# Shaping a minibinder for 5-formyltetrahydrofolate cyclo-ligase

A phenylalanine sits in a loop of 5-formyltetrahydrofolate cyclo-ligase from Bacillota, offering its ring to anything that docks nearby. The rest of the site is largely a helical stretch mixing leucines with charged residues. Here, an 83-residue minibinder was mutated against that surface, and each variant was compared with the best design so far, called the reference.

Target sequence: MTDKKTLRRRFLEKRLGLSTKDVKTTSEKIITRLFSLQEFKESETVMFYVDTRNEVQTIEAIKKVLAMGKRVVLPKVKKGQGLLAVEIKDISELKPGTFGLLEPEGDEGLEPEIIDLVVVPGVAFDRQGHRLGYGAGYYDGFLPQLRPGVKKIALAFEVQVAESIPVEEHDVRMDAVITEKCVYRFCKSG

Starting binder: EEEEEEEEEEEKNSTEESKAVRKFIRKVLINLIEGFGGPYSEKYLESAIATVRALAKKYEGKPGLRKKLKKVLKDLLAARAEN

Predicted complex (target, then binder):
Amino acid sequence: MTDKKTLRRRFLEKRLGLSTKDVKTTSEKIITRLFSLQEFKESETVMFYVDTRNEVQTIEAIKKVLAMGKRVVLPKVKKGQGLLAVEIKDISELKPGTFGLLEPEGDEGLEPEIIDLVVVPGVAFDRQGHRLGYGAGYYDGFLPQLRPGVKKIALAFEVQVAESIPVEEHDVRMDAVITEKCVYRFCKSG
Amino acid sequence: EEEEEEEEEEEKNSTEESKAVRKFIRKVLINLIEGFGGPYSEKYLESAIATVRALAKKYEGKPGLRKKLKKVLKDLLAARAEN
């Protein structure tokens, strides 16, 4: 099995090769699928990520979710504390932060137990729900803090779906991966 | 929106030289992603910045490529500032 570093480079090359237009139009299809899910419709507080470097785009989705009257929390990396879930009320609260990447201005995270649904980024995903992240472990450290039963839903382009991803002890599985083609759902082993 | 259509059109009509520049841009972005959290090699950053600036000037007649070069330059400058 190919190691995680080699897989990250391979899948990042695929994602970064998508045209600006394809990223935008395909992201719109993926977001439409997200909004159709029952677990999304039932959620009051949704954690999103802010897209960067050809990830599935979330800025317009965040605006729409706020307009629906739902609460939105966004990730902020805080040195020594890992990922914080910082609530925003308006997209204007995003400012360039670490490496110029957009993040919420607030420094105070909500308790993870208030989150009803998490929209998760990644470099690649497989059909068993395994996620290949960026290597820093921020989501793998954050996701276990959620209430039991909170759904972890990944957004990805179909080109990011791998046949297999190496599994490590503390890796967190996704409940679903949404692509422009379908919603991949994963059953827990019985 | 109109800029996105121009970028796609430009990409479809690109030369082998333009394709090589786009591949170089992707390699720079991957290196930045892999090195997230820093510190980055100062020698690498300065070399990449100089190269991207030269390419942005060389290809100012290609709006799509110029836009990508300026975007990656912004990322490189942000990475240098974090060092």
């Amino acid at each position: 099995m190919t190691d995680k570093k080699t897989l990250r480079r391979r899948f990042l090359e695929k994602r970064l090769g998508l045209s600006t237009k394809d990223v935008k139009t395909t992201s719109e299809k993926i977001i439409t699928r997200l909004f159709s899910l029952q677990e999304f419709k039932e959620s009051e507080t949704v954690m999103f990520y802010v897209d960067t470097r050809n990830e599935v785009q979330t800025i317009e989705a965040i605006k729409k979710v706020l307009a629906m009257g739902k609460r939105v929390v966004l990730p902020k990396v805080k040195k020594g504390q890992g990922l914080l879930a910082v609530e925003i009320k308006d997209i204007s609260e995003l400012k360039p932060g670490t490496f110029g990447l957009l993040e919420p201005e607030g420094d105070e995270g909500l308790e993870p137990e208030i989150i009803d649904l998490v929209v998760v980024p990644g470099v690649a995903f497989d059909r068993q729900g395994h996620r290949l992240g960026y290597g820093a472990g921020y989501y793998d450290g954050f996701l276990p803090q959620l209430r039991p039963g909170v759904k972890k839903i990944a957004l990805a382009f179909e080109v990011q779906v791998a046949e297999s991803i190496p599994v490590e002890e503390h890796d967190v599985r996704m409940d679903a991966v949404i692509t422009e083609k379908c919603v991949y759902r994963f059953c827990k082993s019985g | 929106e109109e800029e996105e259509e121009e970028e796609e059109e430009e990409e479809k009509n690109s030369t082998e030289e333009s394709k090589a520049v786009r591949k170089f841009i992707r390699k720079v972005l991957i290196n930045l992603i892999e090195g997230f959290g820093g510190p980055y090699s100062e020698k690498y950053l300065e070399s990449a910045i100089a190269t991207v600036r030269a390419l942005a000037k060389k290809y100012e007649g290609k709006p799509g490529l110029r836009k990508k070069l300026k975007k990656v330059l912004k990322d490189l400058l942000a990475a240098r500032a974090e060092n």

All structures and binding effects were computed, and none was measured.

In the starting model, binder helix 1 placed E4 and E7 by the target's T20. Helix 2 laid R26, L29, I30, I33 and E34 along the target's R9, L12, E13 and L16. The binder's loop residues F36 and Y40 joined A78, A79 and E82 of helix 4 around that target phenylalanine, F99.

## R26->L/L29->F/N31->D/A78->G

Introducing R26->L/L29->F/N31->D/A78->G sharply lowered predicted affinity. In the reference, R26 formed a salt bridge with target E13, L29 rested on target L16, and A78 met target F99. The variant could not be placed reliably, so its contacts are unknown. Glycine may have loosened helix 4, but no single mutation can be blamed.

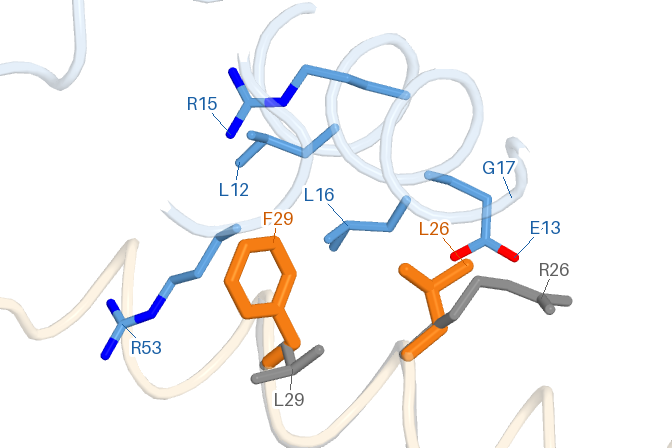
R26->L/L29->F overlaid on the reference pose near target E13, L16 and R53, with old side chains gray, new ones orange and target residues blue. Only one of the repeated predictions is pictured each time, with dashes for its possible hydrogen bonds; some don't hold up in repeat predictions, and the text doesn't count them.

## N31->E/E34->R/G37->Y/A78->K

The binder with N31->E/E34->R/G37->Y/A78->K was a far weaker predicted hit than the reference, with no dependable pose. E34 had paired with the target's R9, so an arginine there would face a like charge. That is a plausible cause, though the other mutations may have contributed.

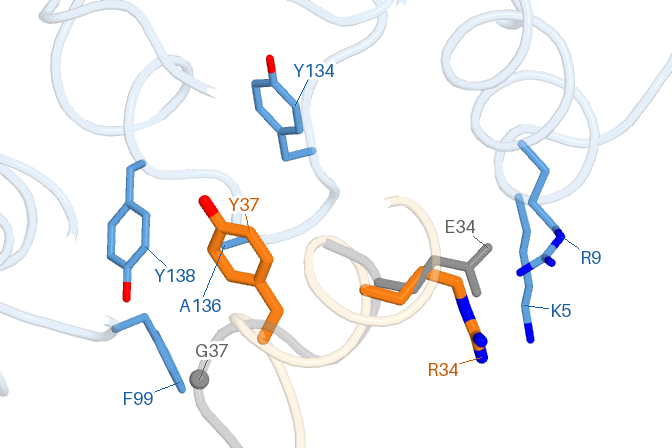
G37->Y/E34->R overlaid on the reference pose near target R9, F99 and Y134.

## G35->N/A56->L/K67->R/K68->R

With G35->N/A56->L/K67->R/K68->R included, the binder was expected to track the reference closely. Positions 35, 56 and 67 made no lasting target contact before or after, and position 68 merely went from grazing target T20 to grazing S19. These peripheral mutations were not kept.

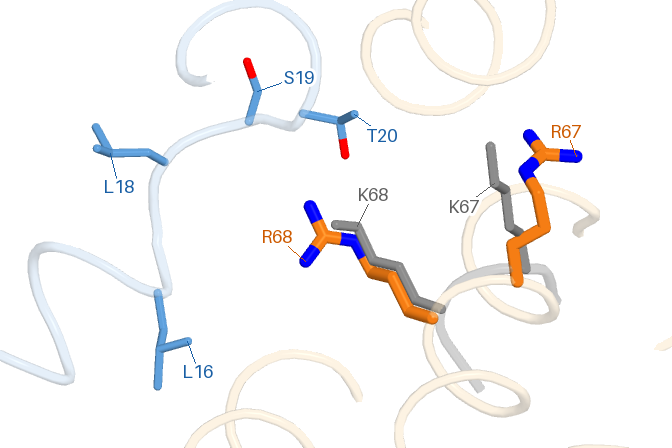
K68->R/K67->R with target L16, S19 and T20.

## R26->H/L29->M/F36->W/K68->L

Following R26->H/L29->M/F36->W/K68->L, modelled affinity decreased steeply. H26 hydrogen-bonded to target E13 in place of the salt bridge, and M29 stayed on target L16. The larger W36 kept target F99 but left L101 for V77 and Y138, while binder E7 lost its hydrogen bond to target T20. Tryptophan may have shifted the fit, though it was never tested alone.

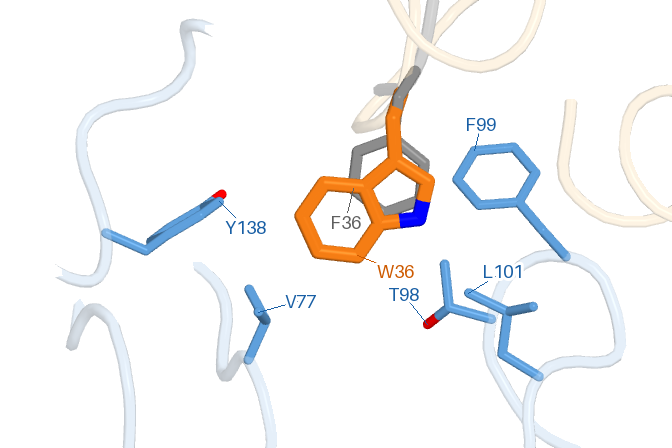
F36->W with target V77, F99, L101 and Y138.

## I30->L/F36->Y/E82->D

Introducing I30->L/F36->Y/E82->D greatly lowered computed affinity. L30 and Y36 kept their predecessors' neighbours, while D82 gave up target T98 and hydrogen-bonded to the F99 backbone. Binder R26 also lost its salt bridge to target E13. Each swap looked conservative, and the contacts do not reveal which was costly.

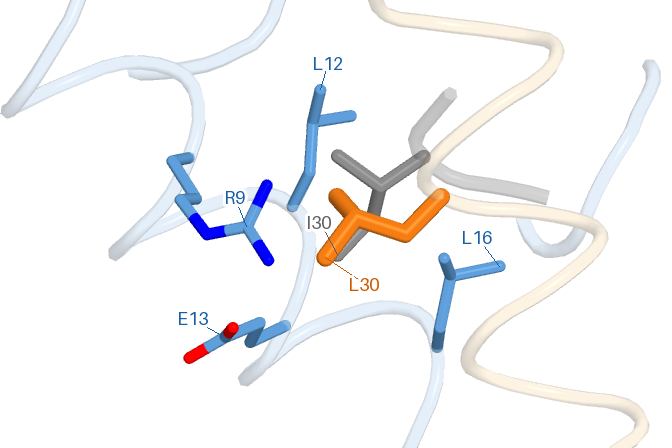
I30->L among target R9, L12, E13 and L16.

## R26->W

The binder with R26->W was predicted to be a much weaker hit. Arginine had reached from helix 2 across target E13 and L16, whereas the tryptophan variant had no reliable pose. The rigid, bulky ring may fit poorly where a flexible chain had lain.

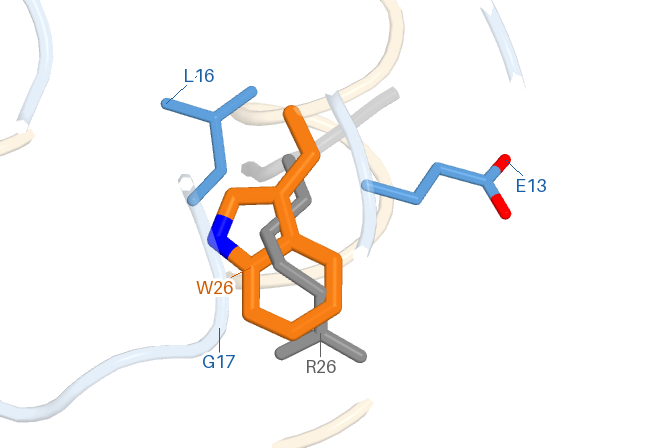
R26->W beside target E13, L16 and G17.

## R26->I/A78->I/E82->Y

With R26->I/A78->I/E82->Y included, the binder was expected to outbind the reference, and it became the new reference. I26 still lay against target E13 and L16, so the salt bridge was dispensable in this combination. On helix 4, I78 reached target G100 as well as F99, and Y82 set a ring against T98 and F99. Fuller nonpolar packing around that phenylalanine is a reasonable explanation, but the gain belongs to the set.

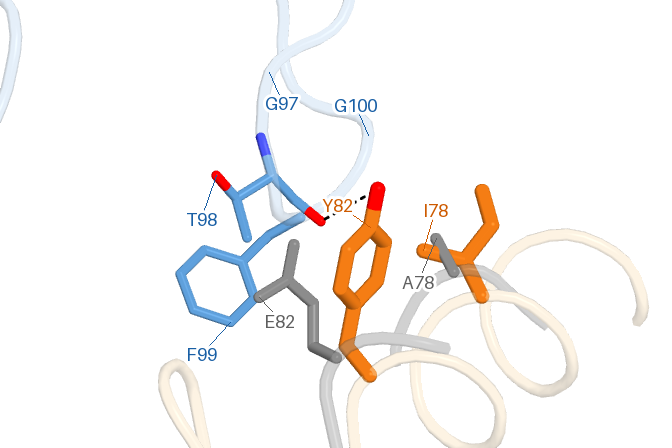
E82->Y/A78->I against target G97, T98, F99 and G100.

## E4->I

Following E4->I, predicted affinity increased, and the mutation was carried forward. This helix 1 position lost its salt bridge to target K24 but stayed against T20 and K21, while binder E7 gained contact with target S19. Isoleucine probably suits the threonine's methyl group and the lysine's hydrocarbon stem.

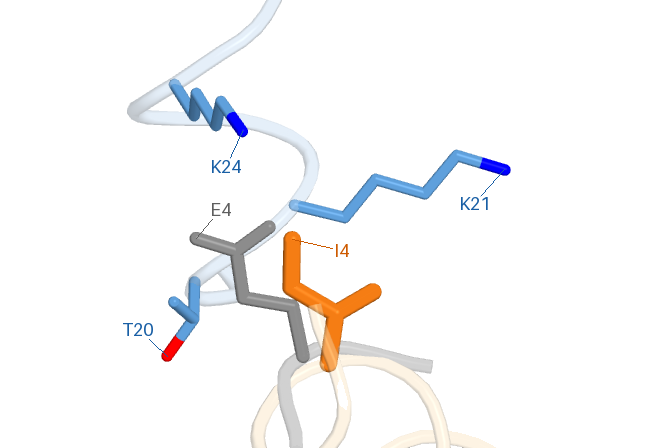
E4->I beside target T20, K21 and K24.

## E11->R

Introducing E11->R lowered modelled affinity substantially. E11 had only brushed target S19, and R11 found no steady partner. Further along helix 1, I4 lost its packing against target T20 and K21, and E7 against S19. In this background, the charge reversal seems to have displaced the helix.

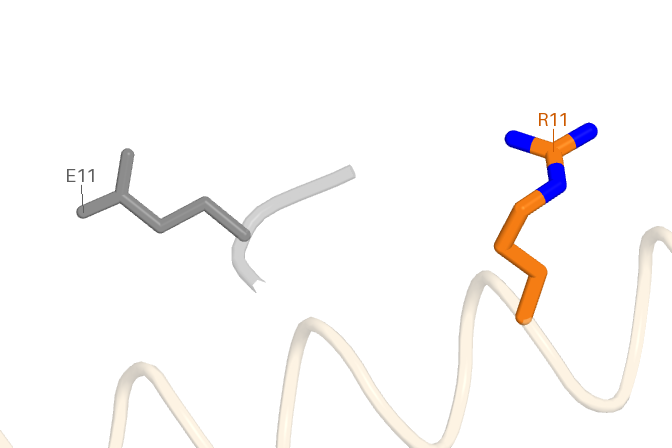
E11->R with the old binder overlaid on the new pose and no target residue close enough to draw.

## D75->E

The binder with D75->E was a weaker computed hit. Both acids formed a salt bridge from helix 4 to target R53, although binder E7 lost its contact with target S19. The shorter aspartate may hold the pairing in better geometry, but the contacts do not settle this.

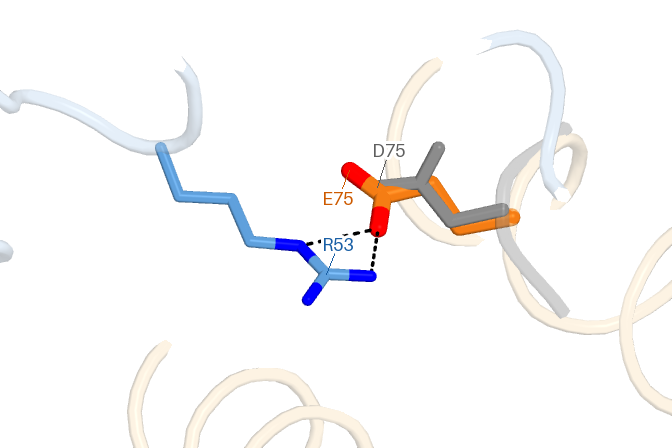
D75->E facing target R53.

## I4->W/I33->L/Y82->N

With I4->W/I33->L/Y82->N included, the binder was expected to fall far short of the reference. W4 added contact with target K24, L33 kept target L12, R53 and Y134, and N82 hydrogen-bonded to the target's T98 backbone. Binder E7, however, lost its hold on target S19 and the T20 backbone. Extra bulk at 4, altered branching at 33 or the missing ring at 82 could each be responsible.

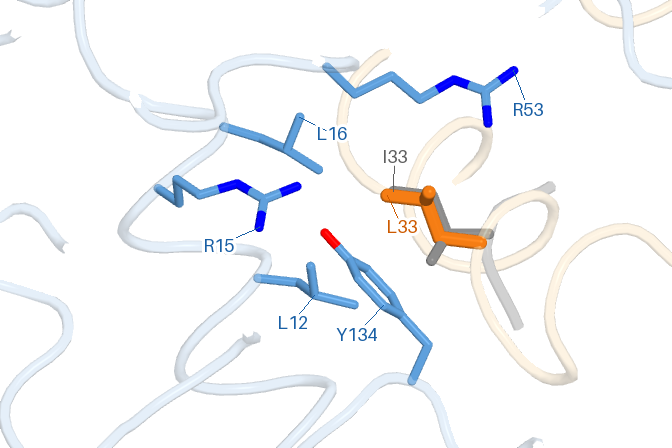
I33->L among target L12, R53 and Y134.

## L29->Q

Following L29->Q, predicted affinity was about the same, and the reference stayed. Glutamine leaned on target L16 as leucine had, suggesting that this helix 2 position tolerates a polar tip.

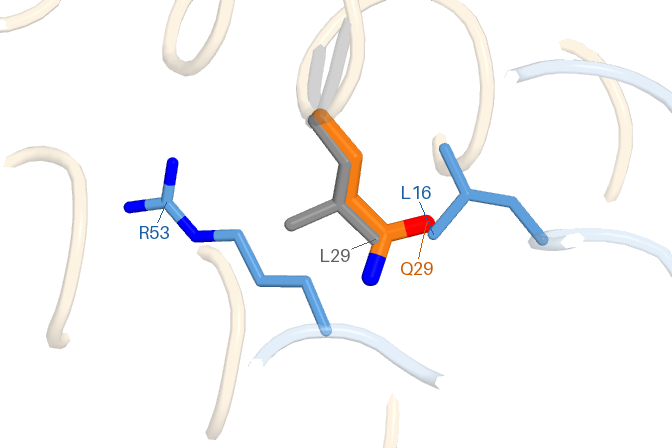
L29->Q near target L16 and R53.

## I78->N

Introducing I78->N lowered computed affinity. Asparagine still touched target F99 and G100, so the partners were unchanged. A polar amide is probably a poorer match for the phenyl ring than isoleucine's hydrocarbon, though helix 1 contacts also shifted.

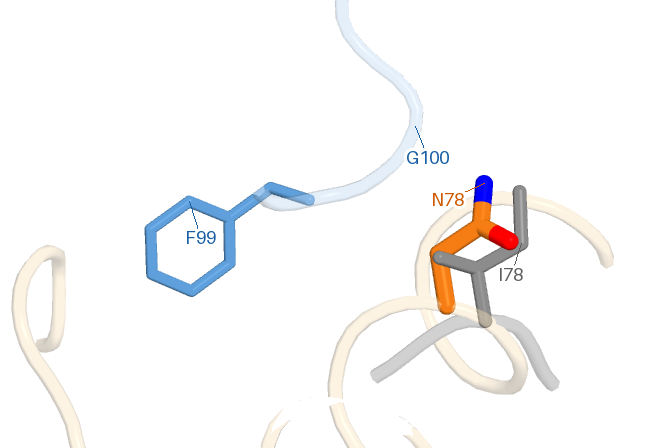
I78->N against target F99 and G100.

## E11->T/I33->A/E34->W

The binder with E11->T/I33->A/E34->W was a far weaker predicted hit, and its placement was uncertain. Alanine removed most of the side chain that had met target L12, R53 and Y134, and tryptophan could not replace the salt bridge to target R9. Either might have undermined helix 2, and the effect of T11 cannot be separated out.

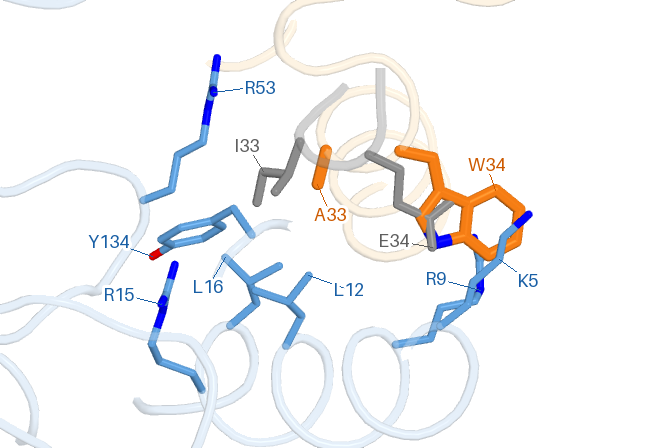
E34->W/I33->A overlaid on the reference pose near target R9, L12, R53 and Y134.

## E11->R/S14->A/L29->Q/N31->V

With E11->R/S14->A/L29->Q/N31->V included, the binder was expected to outbind the reference, and all four mutations were kept. R11 now hydrogen-bonded to the target's G17 backbone and rested against S19. Binder E8 traded its salt bridge with target K21 for packing there and a hydrogen bond to S19, and binder K68 hydrogen-bonded to target T20. Q29 remained on target L16.

Alone, E11->R had been very costly and L29->Q neutral. A14 and V31 made no persistent target contact, so they may have helped indirectly, perhaps by changing how helix 1 sat.

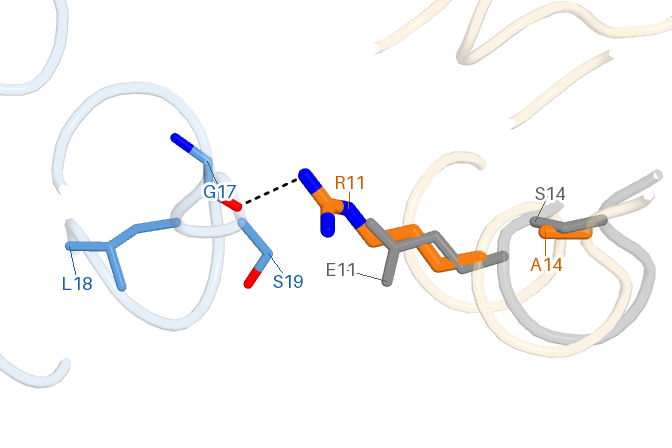
E11->R/S14->A near target G17, L18 and S19.

## The resulting design

The best design carried E4->I/E11->R/S14->A/R26->I/L29->Q/N31->V/A78->I/E82->Y. It was predicted to bind far better than the start, with a confidently modelled interface.

Final binder: EEEIEEEEEERKNATEESKAVRKFIIKVQIVLIEGFGGPYSEKYLESAIATVRALAKKYEGKPGLRKKLKKVLKDLLIARAYN

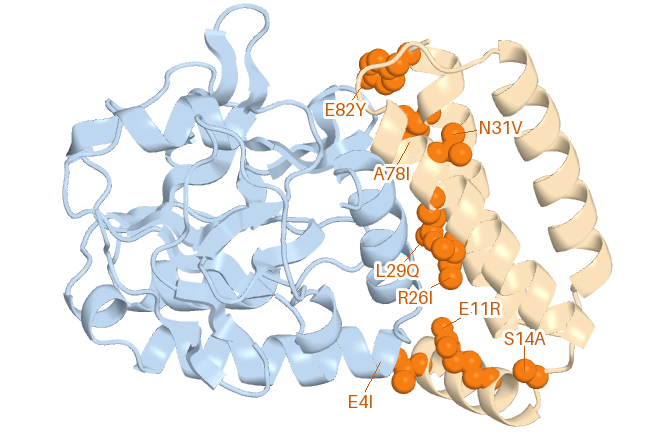
The whole final complex, with the target pale blue, the binder pale orange and side chains that differ from the start as orange spheres.

## What this target wants

Around target F99, the predictions favored nonpolar and aromatic side chains: binder F36, I78 and Y82, with the most direct evidence for I78. Along the target's L12, E13 and L16, they favored a design with isoleucines at 26, 30 and 33, while position 29 accepted leucine or glutamine. The preferred partners for target R9 and R53 were acids, E34 and the short D75. Near target S19, T20 and K21, the models favored isoleucine at 4 beside hydrogen bonds from E7 and E8, and accepted R11 only with its accompanying mutations.

The predictions argued against tryptophan at 26, glutamate at 75 and asparagine at 78. Every variant that altered I30, I33, E34 or F36 also fared much worse. Those mutations always came in groups, but even conservative swaps there deserve caution.